# Mutating a minibinder against a DUF3291 protein

The target is a DUF3291 domain-containing protein from Alphaproteobacteria.

Target sequence: MTASYIAELNVARLKYDIDDPQVAGFVNNLDRVNAAAERSEGFVWRLKEQAGDYSVVVDDDPRIIPNLSVWENVESLENFVFKTIHKRIYERRAEWFGVMEKMHFVMWPVEIGHKPALEEAWDRLSYLNAHGSSDRAFGWDHVPTANLWRSARCETSAA

Starting binder: NDEEDELTEELMERIFKDYLAFREKMRKKGKSVIFPSYVEYLRKKGIITEKQKDRAIELMNHPPF

The two are predicted to dock like this:
Amino acid sequence: MTASYIAELNVARLKYDIDDPQVAGFVNNLDRVNAAAERSEGFVWRLKEQAGDYSVVVDDDPRIIPNLSVWENVESLENFVFKTIHKRIYERRAEWFGVMEKMHFVMWPVEIGHKPALEEAWDRLSYLNAHGSSDRAFGWDHVPTANLWRSARCETSAA
Amino acid sequence: NDEEDELTEELMERIFKDYLAFREKMRKKGKSVIFPSYVEYLRKKGIITEKQKDRAIELMNHPPF
Repeated sequence: MTASYIAELNVARLKYDIDDPQVAGFVNNLDRVNAAAERSEGFVWRLKEQAGDYSVVVDDDPRIIPNLSVWENVESLENFVFKTIHKRIYERRAEWFGVMEKMHFVMWPVEIGHKPALEEAWDRLSYLNAHGSSDRAFGWDHVPTANLWRSARCETSAA
Repeated sequence: NDEEDELTEELMERIFKDYLAFREKMRKKGKSVIFPSYVEYLRKKGIITEKQKDRAIELMNHPPF
């Protein structure tokens, strides 16, 4: 297959139930971040939840919050991550989410027009954690041009 | 002292370079490695602090969310 898009799943575990005031900062930012993604160059599609309704809890942990989207390529996703408001929201993540010591972010190639289900996405994340990055499922350590830690890049995006 | 615990760009680049080399060695042995496990090993050995580990993991799991 020579033509494909890139799907991504990220998950985070809330420290508190989603209706707890202590995570309201995260909840109040969801619409803004999702709208920014939808306006980004290379954005294709995202899984839209019915008012936060997850009819299937894959990990049996109701505090696990998934975000699933499809992008034209890895560069488009990377640009969104670093060009938007990510640094300010990221600095506040510890207020809302616990630390996870496995990968909680995965990318994988999808056929153009494919809209992955959450079960497929969770299987890709599980594969990444079991096998490490590969062309089947990967993190940023599989992207040769990613420079996620450069302060000049982050500082420019935050300004 | 936050400066002493900070994950500098220089330290992160060194950690990542060493991680890639370690991952390749493990691949040749038929074993897989993920970055969070590697940096937890570094923390257990006292090479990096807990805050440096947490930040490194965040950078490699840096999602749009």

All structures and binding changes here are computed, and none has been confirmed by measurement.

## p.Glu58Leu

Glu58, in the binder's third helix, has no stable contact with the target. Leucine here is expected to leave affinity about intact, so the starting binder remains the parent sequence. Leu58 reaches target Val99, but binder Phe65 loses target Leu30, which may offset the gain.

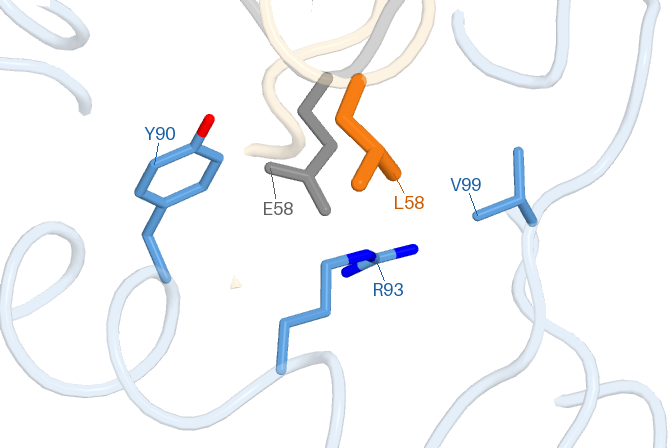
p.Glu58Leu near target Tyr90, Arg93 and Val99, with the old side chain gray, the new one orange and target residues blue. Throughout, dashed lines are the polar contacts of just the one model drawn; the description keeps to bonds found in a majority of the models.

## p.Glu9His/p.Ile34Phe/p.Pro64Tyr

Glu9, in the first helix, lies against target Trp149, Arg150 and Ser151, hydrogen-bonding to the serine. Loop residue Ile34 touches target Met103, and Pro64, in the C-terminal tail, touches target Phe80 and Val81. Provided all three mutations are present, the binder's predicted hold loosens sharply, and they are dropped. No reliable binding arrangement emerges, so contacts cannot show which new ring is responsible.

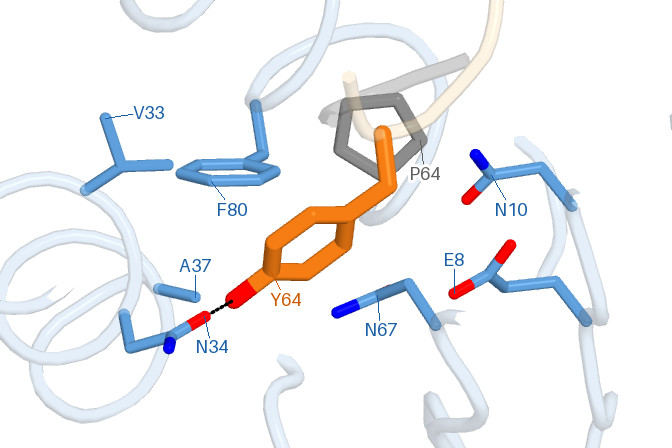
p.Pro64Tyr with target Asn10, Asn34, Asn67 and Phe80.

## p.Glu13Gln/p.Glu58Met/p.Pro64Lys

Binder Glu13 rests on target Trp149, Glu58 is free, and Pro64 meets target Phe80 and Val81. Carrying these mutations, the binder is predicted to bind like the parent sequence, which stays. Met58 gains target Tyr90 and Arg93, and Lys64 contacts target Asn10, Asn67 and Phe80. However, Gln13 only grazes target Trp149 and binder Glu9 loses its hydrogen bonds, so gains and losses may cancel.

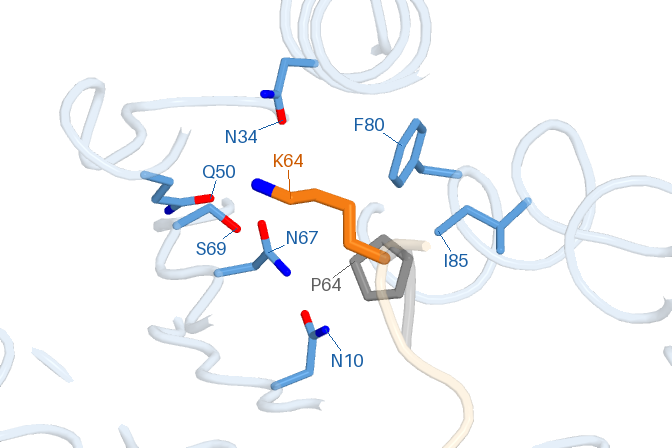
p.Pro64Lys with target Asn10, Asn67 and Phe80.

## p.Glu40Lys/p.Leu59Val/p.Pro64Phe

Glu40, in the second helix, sits near the like charge of target Glu101. Leu59 touches target Trp149, and Pro64 touches target Phe80 and Val81. According to the prediction, these mutations make the binder better at holding the target, and the variant becomes the parent sequence.

Val59 keeps the tryptophan contact, while Lys40 only brushes target Glu101 and Phe64 only brushes target Asn10 and Thr84. Relief of charge repulsion is plausible, but no mutation can be credited individually.

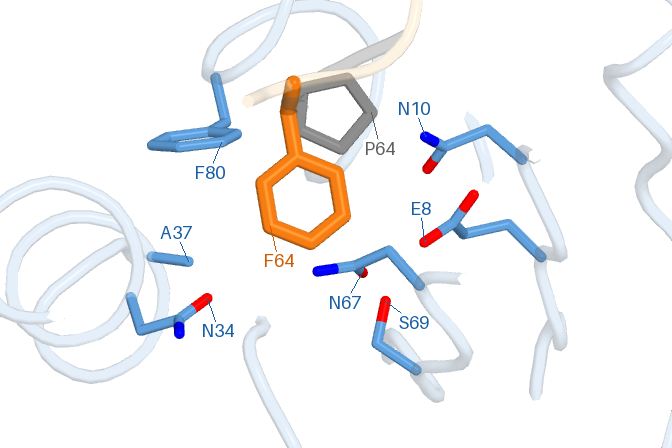
p.Pro64Phe with target Glu8, Asn10, Asn67 and Phe80.

## p.Met12Ile/p.Asn61His/p.Phe64Leu

Met12 rests on target Trp149, and Phe64 has little contact. Asn61, in the third helix, hydrogen-bonds to the target backbone at Lys102, His104 and Phe105. Swap in these mutations and the model gives a weaker binder, so they are not kept.

Ile12 retains the tryptophan, and Leu64 settles against target Glu8, Asn10, Asn67 and Phe80. His61 stays against its target segment but loses the hydrogen bonds, as does binder Glu9 at target Ser151. The extra packing may not repay those losses.

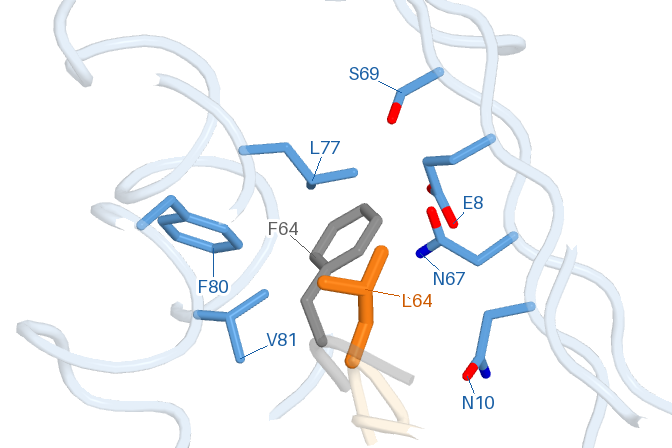
p.Phe64Leu with target Glu8, Asn10, Asn67 and Phe80.

## p.Ile34Leu/p.Lys40Leu/p.Phe64Ile

Ile34 touches target Met103, Lys40 skims target Glu101, and Phe64 skims target Asn10 and Thr84. Together, these mutations are expected to lower affinity, and the parent sequence stands.

Leu34 adds target Asn129, Leu40 leans on target Glu101, and Ile64 meets target Glu8, Asn10, Phe80 and Val81. Binder Glu9 loses target Ser151. That loss, or a nonpolar group beside a carboxylate, could contribute, but the cause is unresolved.

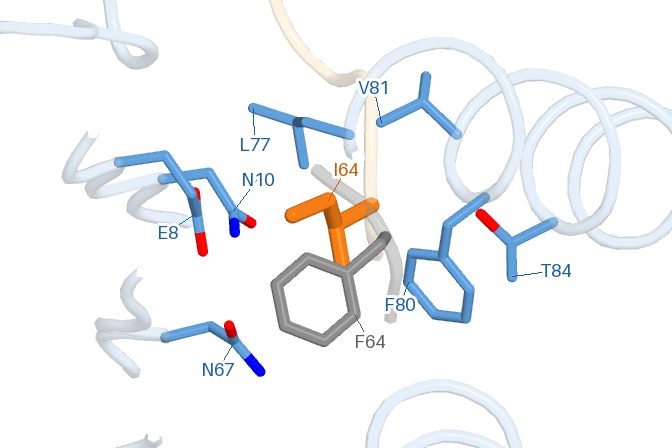
p.Phe64Ile with target Glu8, Asn10, Phe80 and Val81.

## p.Glu9Pro/p.Tyr38Phe

Glu9 contacts target Trp149 and Arg150 and hydrogen-bonds to target Ser151. Tyr38, in the second helix, has no lasting target contact. With both mutations present, the predicted hold tightens, and this variant becomes the parent sequence.

The binder shifts on the target. Pro9 and binder Leu7 meet target Cys154, binder Glu13 and Phe16 gain target Arg150, and Phe38 stays uninvolved. Reseating the first helix may be the benefit, though either mutation could drive it. The Glu9 hydrogen bonds appear dispensable here.

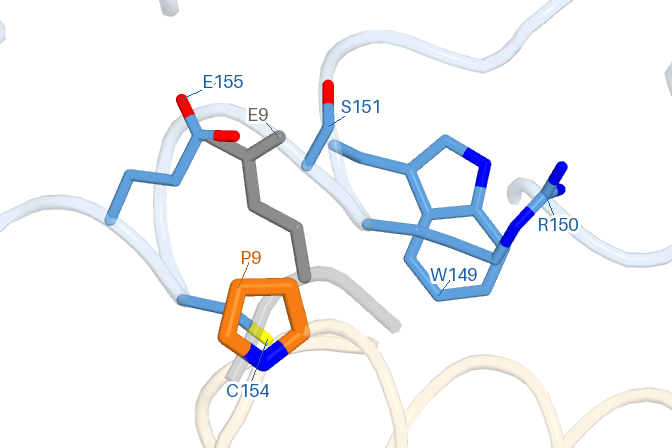
p.Glu9Pro with target Trp149, Arg150, Ser151 and Cys154.

## p.Tyr19Phe/p.Arg55Leu/p.Pro63Gly

Tyr19, in the first helix, hydrogen-bonds to target Asp141. Arg55 hydrogen-bonds to target Tyr90 and the backbone of target Arg153, but lies near the like charge of target Arg93. Pro63 rests on target Tyr90. Carrying these mutations, the binder is modelled to bind like the parent sequence, which is retained.

Phe19 still touches the aspartate without a hydroxyl to bond with, and Leu55 and Gly63 make only glancing contacts. Binder His62 gains a backbone hydrogen bond to target Trp140, and binder Phe64 reaches target Val33, perhaps compensating.

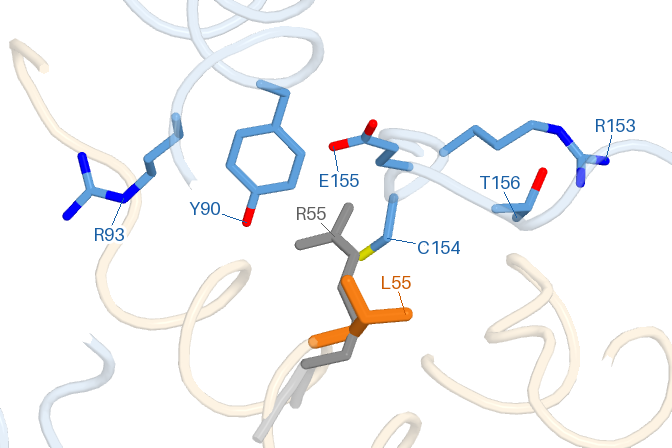
p.Arg55Leu with target Tyr90, Arg93 and Arg153.

## p.Glu6Lys

Glu6, in the binder's N-terminal loop, just brushes target Ser157. According to the prediction, lysine makes the binder no better or worse at holding the target, and it is not adopted. Lys6 touches target Glu155 and hydrogen-bonds to the backbone of target Thr156. Both lie near the chain's end, where mobility may make contacts worth little.

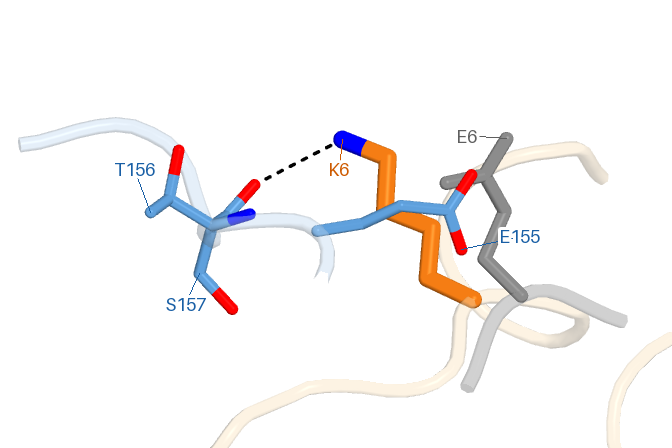
p.Glu6Lys with target Glu155, Thr156 and Ser157.

## p.Pro63Gly

Pro63, in the tail, rests on target Tyr90. Swap in glycine alone and the result is predicted to be a stronger binder, which becomes the parent sequence.

The binder shifts again. The Gly63 backbone hydrogen-bonds to target His86, binder Pro9 reaches target Ala152, and binder Ile57 reaches target Glu101. Proline restricts the backbone, so glycine probably frees the tail to fit more closely. In the earlier triple variant, p.Tyr19Phe or p.Arg55Leu may have masked this benefit.

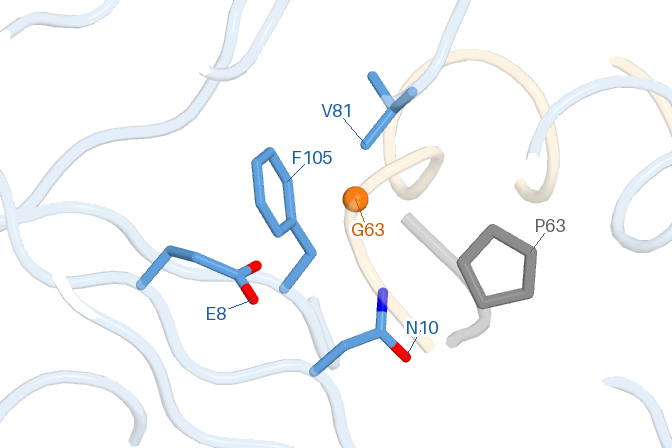
p.Pro63Gly near target Glu8, Asn10, Val81 and Phe105, with the old binder laid onto the new pose.

## p.Tyr19Leu

Tyr19 lies against target Asp141 and hydrogen-bonds to it. Leucine here is expected to lower affinity, so tyrosine stays. Leu19 scarcely reaches the aspartate, and binder Arg23 loses its hydrogen bond to that residue's backbone. Both the ring's reach and its hydroxyl may matter, since phenylalanine earlier kept the contact but not the bond.

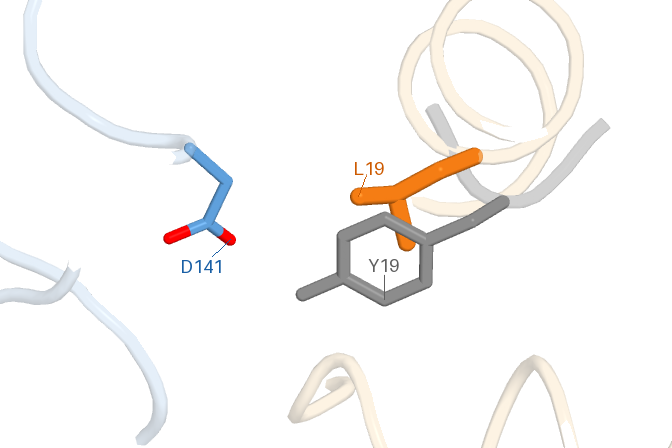
p.Tyr19Leu with target Asp141.

## p.Ile57Lys/p.Glu58Thr

Ile57 leans on target Glu101. Glu58 now forms a salt bridge with target Arg93 and, through its backbone, a hydrogen bond to target Tyr90. With both mutations present, the computed hold loosens greatly, and the pair is set aside.

The model finds no dependable placement. Threonine cannot form the salt bridge and suits helices poorly, but a cost from Lys57 is also possible.

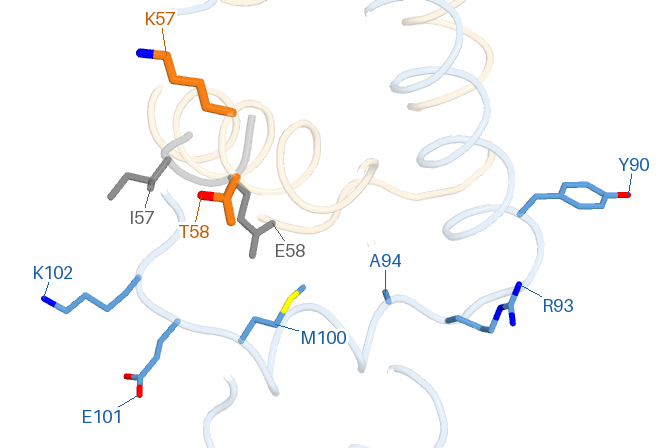
p.Ile57Lys/p.Glu58Thr with target Tyr90, Arg93 and Glu101.

## p.Phe16Leu/p.Ile34Glu/p.Glu58Asp

Phe16 covers target Asp141, Trp149 and Arg150, Ile34 touches target Asn129, and Glu58 engages target Tyr90 and Arg93. Carrying these mutations, the binder is predicted to bind far worse than the parent sequence, which stands.

Leu16 loses target Arg150, Glu34 keeps target Asn129, and Asp58 keeps the salt bridge but loses target Tyr90. Binder Tyr19 and Arg23 lose their hydrogen bonds to target Asp141, and binder Ser32 loses its bond to target His131. The damage appears to spread beyond the mutated sites, with no single cause isolated.

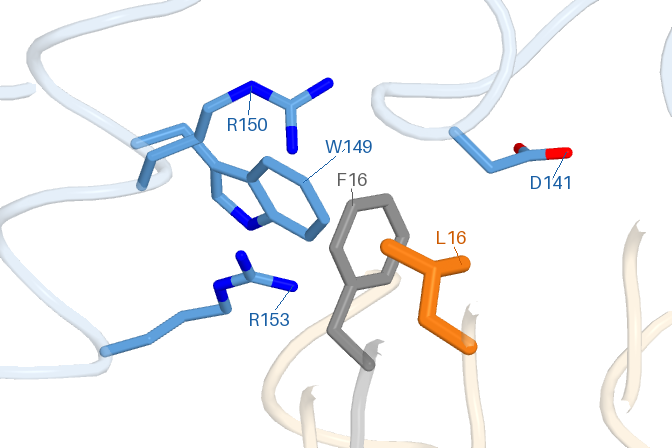
p.Phe16Leu with target Asp141, Trp149 and Arg150.

## p.Pro9Val/p.Asp54Pro/p.Glu58Met

Pro9 touches target Ala152, Asp54 rests on target Val99 near the like charge of target Glu101, and Glu58 pairs with target Arg93. According to the prediction, these mutations make the binder much worse at holding the target, and they are discarded.

No trustworthy complex is obtained. Proline within the third helix could break it. Met58 was tolerated earlier, but would now remove a salt bridge, and Val9 cannot be ruled out.

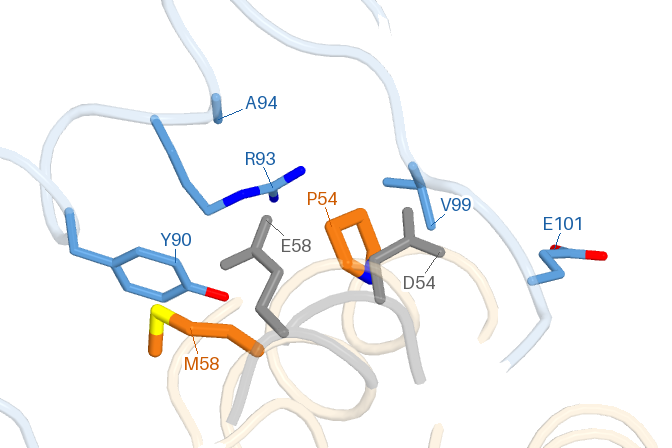
p.Asp54Pro/p.Glu58Met near target Tyr90, Arg93, Val99 and Glu101, with the variant laid onto the earlier design's pose.

## p.Phe65Leu

Phe65, the binder's last residue, nestles among target Asn10, Phe26, His86, Ile89, Tyr90, Arg93 and Phe97. Swap in leucine and the modelled binder ends up binding much like the parent sequence, so phenylalanine stays. Leu65 retains target Phe26, Tyr90 and Phe97, plus backbone hydrogen bonds to target Asn67 and His86. A smaller hydrophobic group seems sufficient for this aromatic pocket.

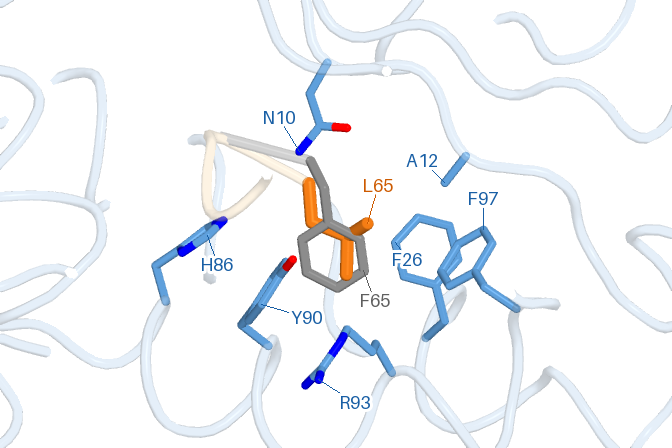
p.Phe65Leu with target Phe26, His86, Tyr90 and Phe97.

## p.Asp54Glu

Asp54 touches target Val99 and sits close to target Glu101. Glutamate is expected to leave affinity essentially unchanged and is not carried forward. Glu54 keeps the valine contact and is no longer near the like charge, suggesting that this repulsion costs little.

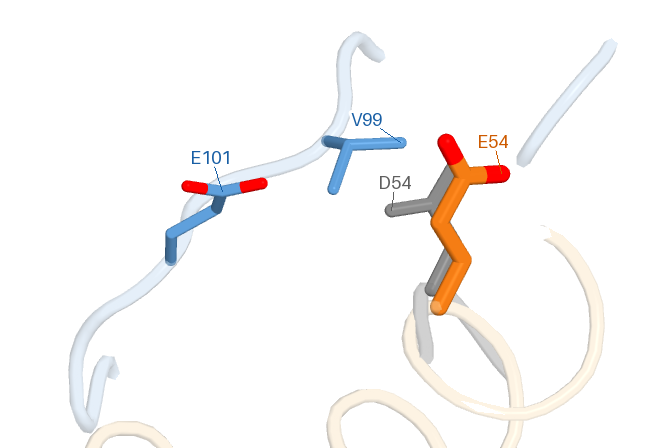
p.Asp54Glu with target Val99 and Glu101.

## p.Glu10Lys/p.Asn61Ala

Glu10, in the first helix, has no persistent target contact. Asn61 lies along target Met103, His104 and Phe105, bonding to the backbone of the latter two, while its own backbone bonds to target Asn10 and Tyr90. Provided both mutations are present, the predicted hold loosens markedly, and neither is kept.

The binder shifts, Lys10 remains unengaged, and Ala61 keeps only target His104. Losing the asparagine's hydrogen bonds is the likelier cause, consistent with the histidine variant, though neither variant isolates this position.

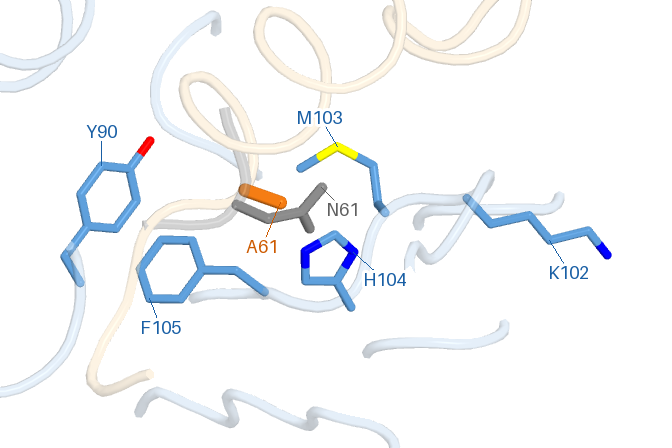
p.Asn61Ala with target Tyr90, Met103, His104 and Phe105.

## The resulting binder

The best design carries p.Glu9Pro/p.Tyr38Phe/p.Glu40Lys/p.Leu59Val/p.Pro63Gly/p.Pro64Phe. It is predicted to bind far better than the starting binder, with a confidently modelled interface.

Final binder: NDEEDELTPELMERIFKDYLAFREKMRKKGKSVIFPSFVKYLRKKGIITEKQKDRAIEVMNHGFF

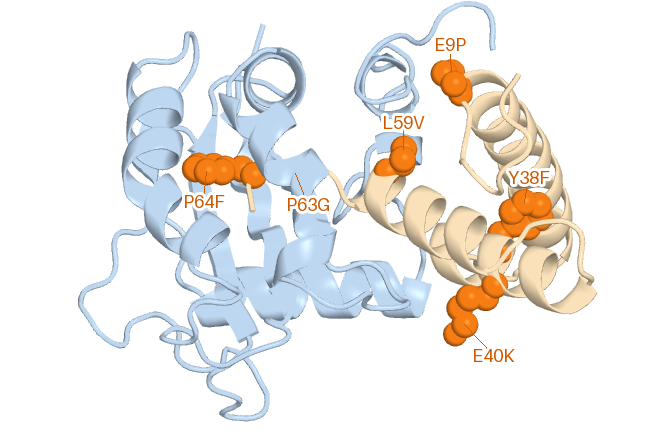
The whole final complex, with the target pale blue, the binder pale orange and side chains that differ from the start as orange spheres.

## What the target wants

The predictions favor a flexible tail ending in hydrophobic residues. Glycine at binder position 63 is the only gain traced to one mutation. Binder Phe64 ends up among target Ala37, Trp71, Phe80 and His86, and position 65 accepts phenylalanine or leucine against target Phe26, Tyr90 and Phe97.

They also favor a hydrogen-bonding ring at binder position 19, where tyrosine joins Arg23 in holding target Asp141. Evidence from combined mutations supports a small amide at 61 for the target backbone at His104 and Phe105, glutamate at 58 for target Arg93, and lysine at 40 beside target Glu101. Nonpolar binder residues Met12, Phe16, Val59 and Met60 cover target Trp149.

The predictions argue against shortening Tyr19 to leucine and, less certainly, against shrinking Phe16, removing the Asn61 hydrogen bonds or placing proline within the third helix. Extra contacts near the target's C-terminus bring no expected gain on their own.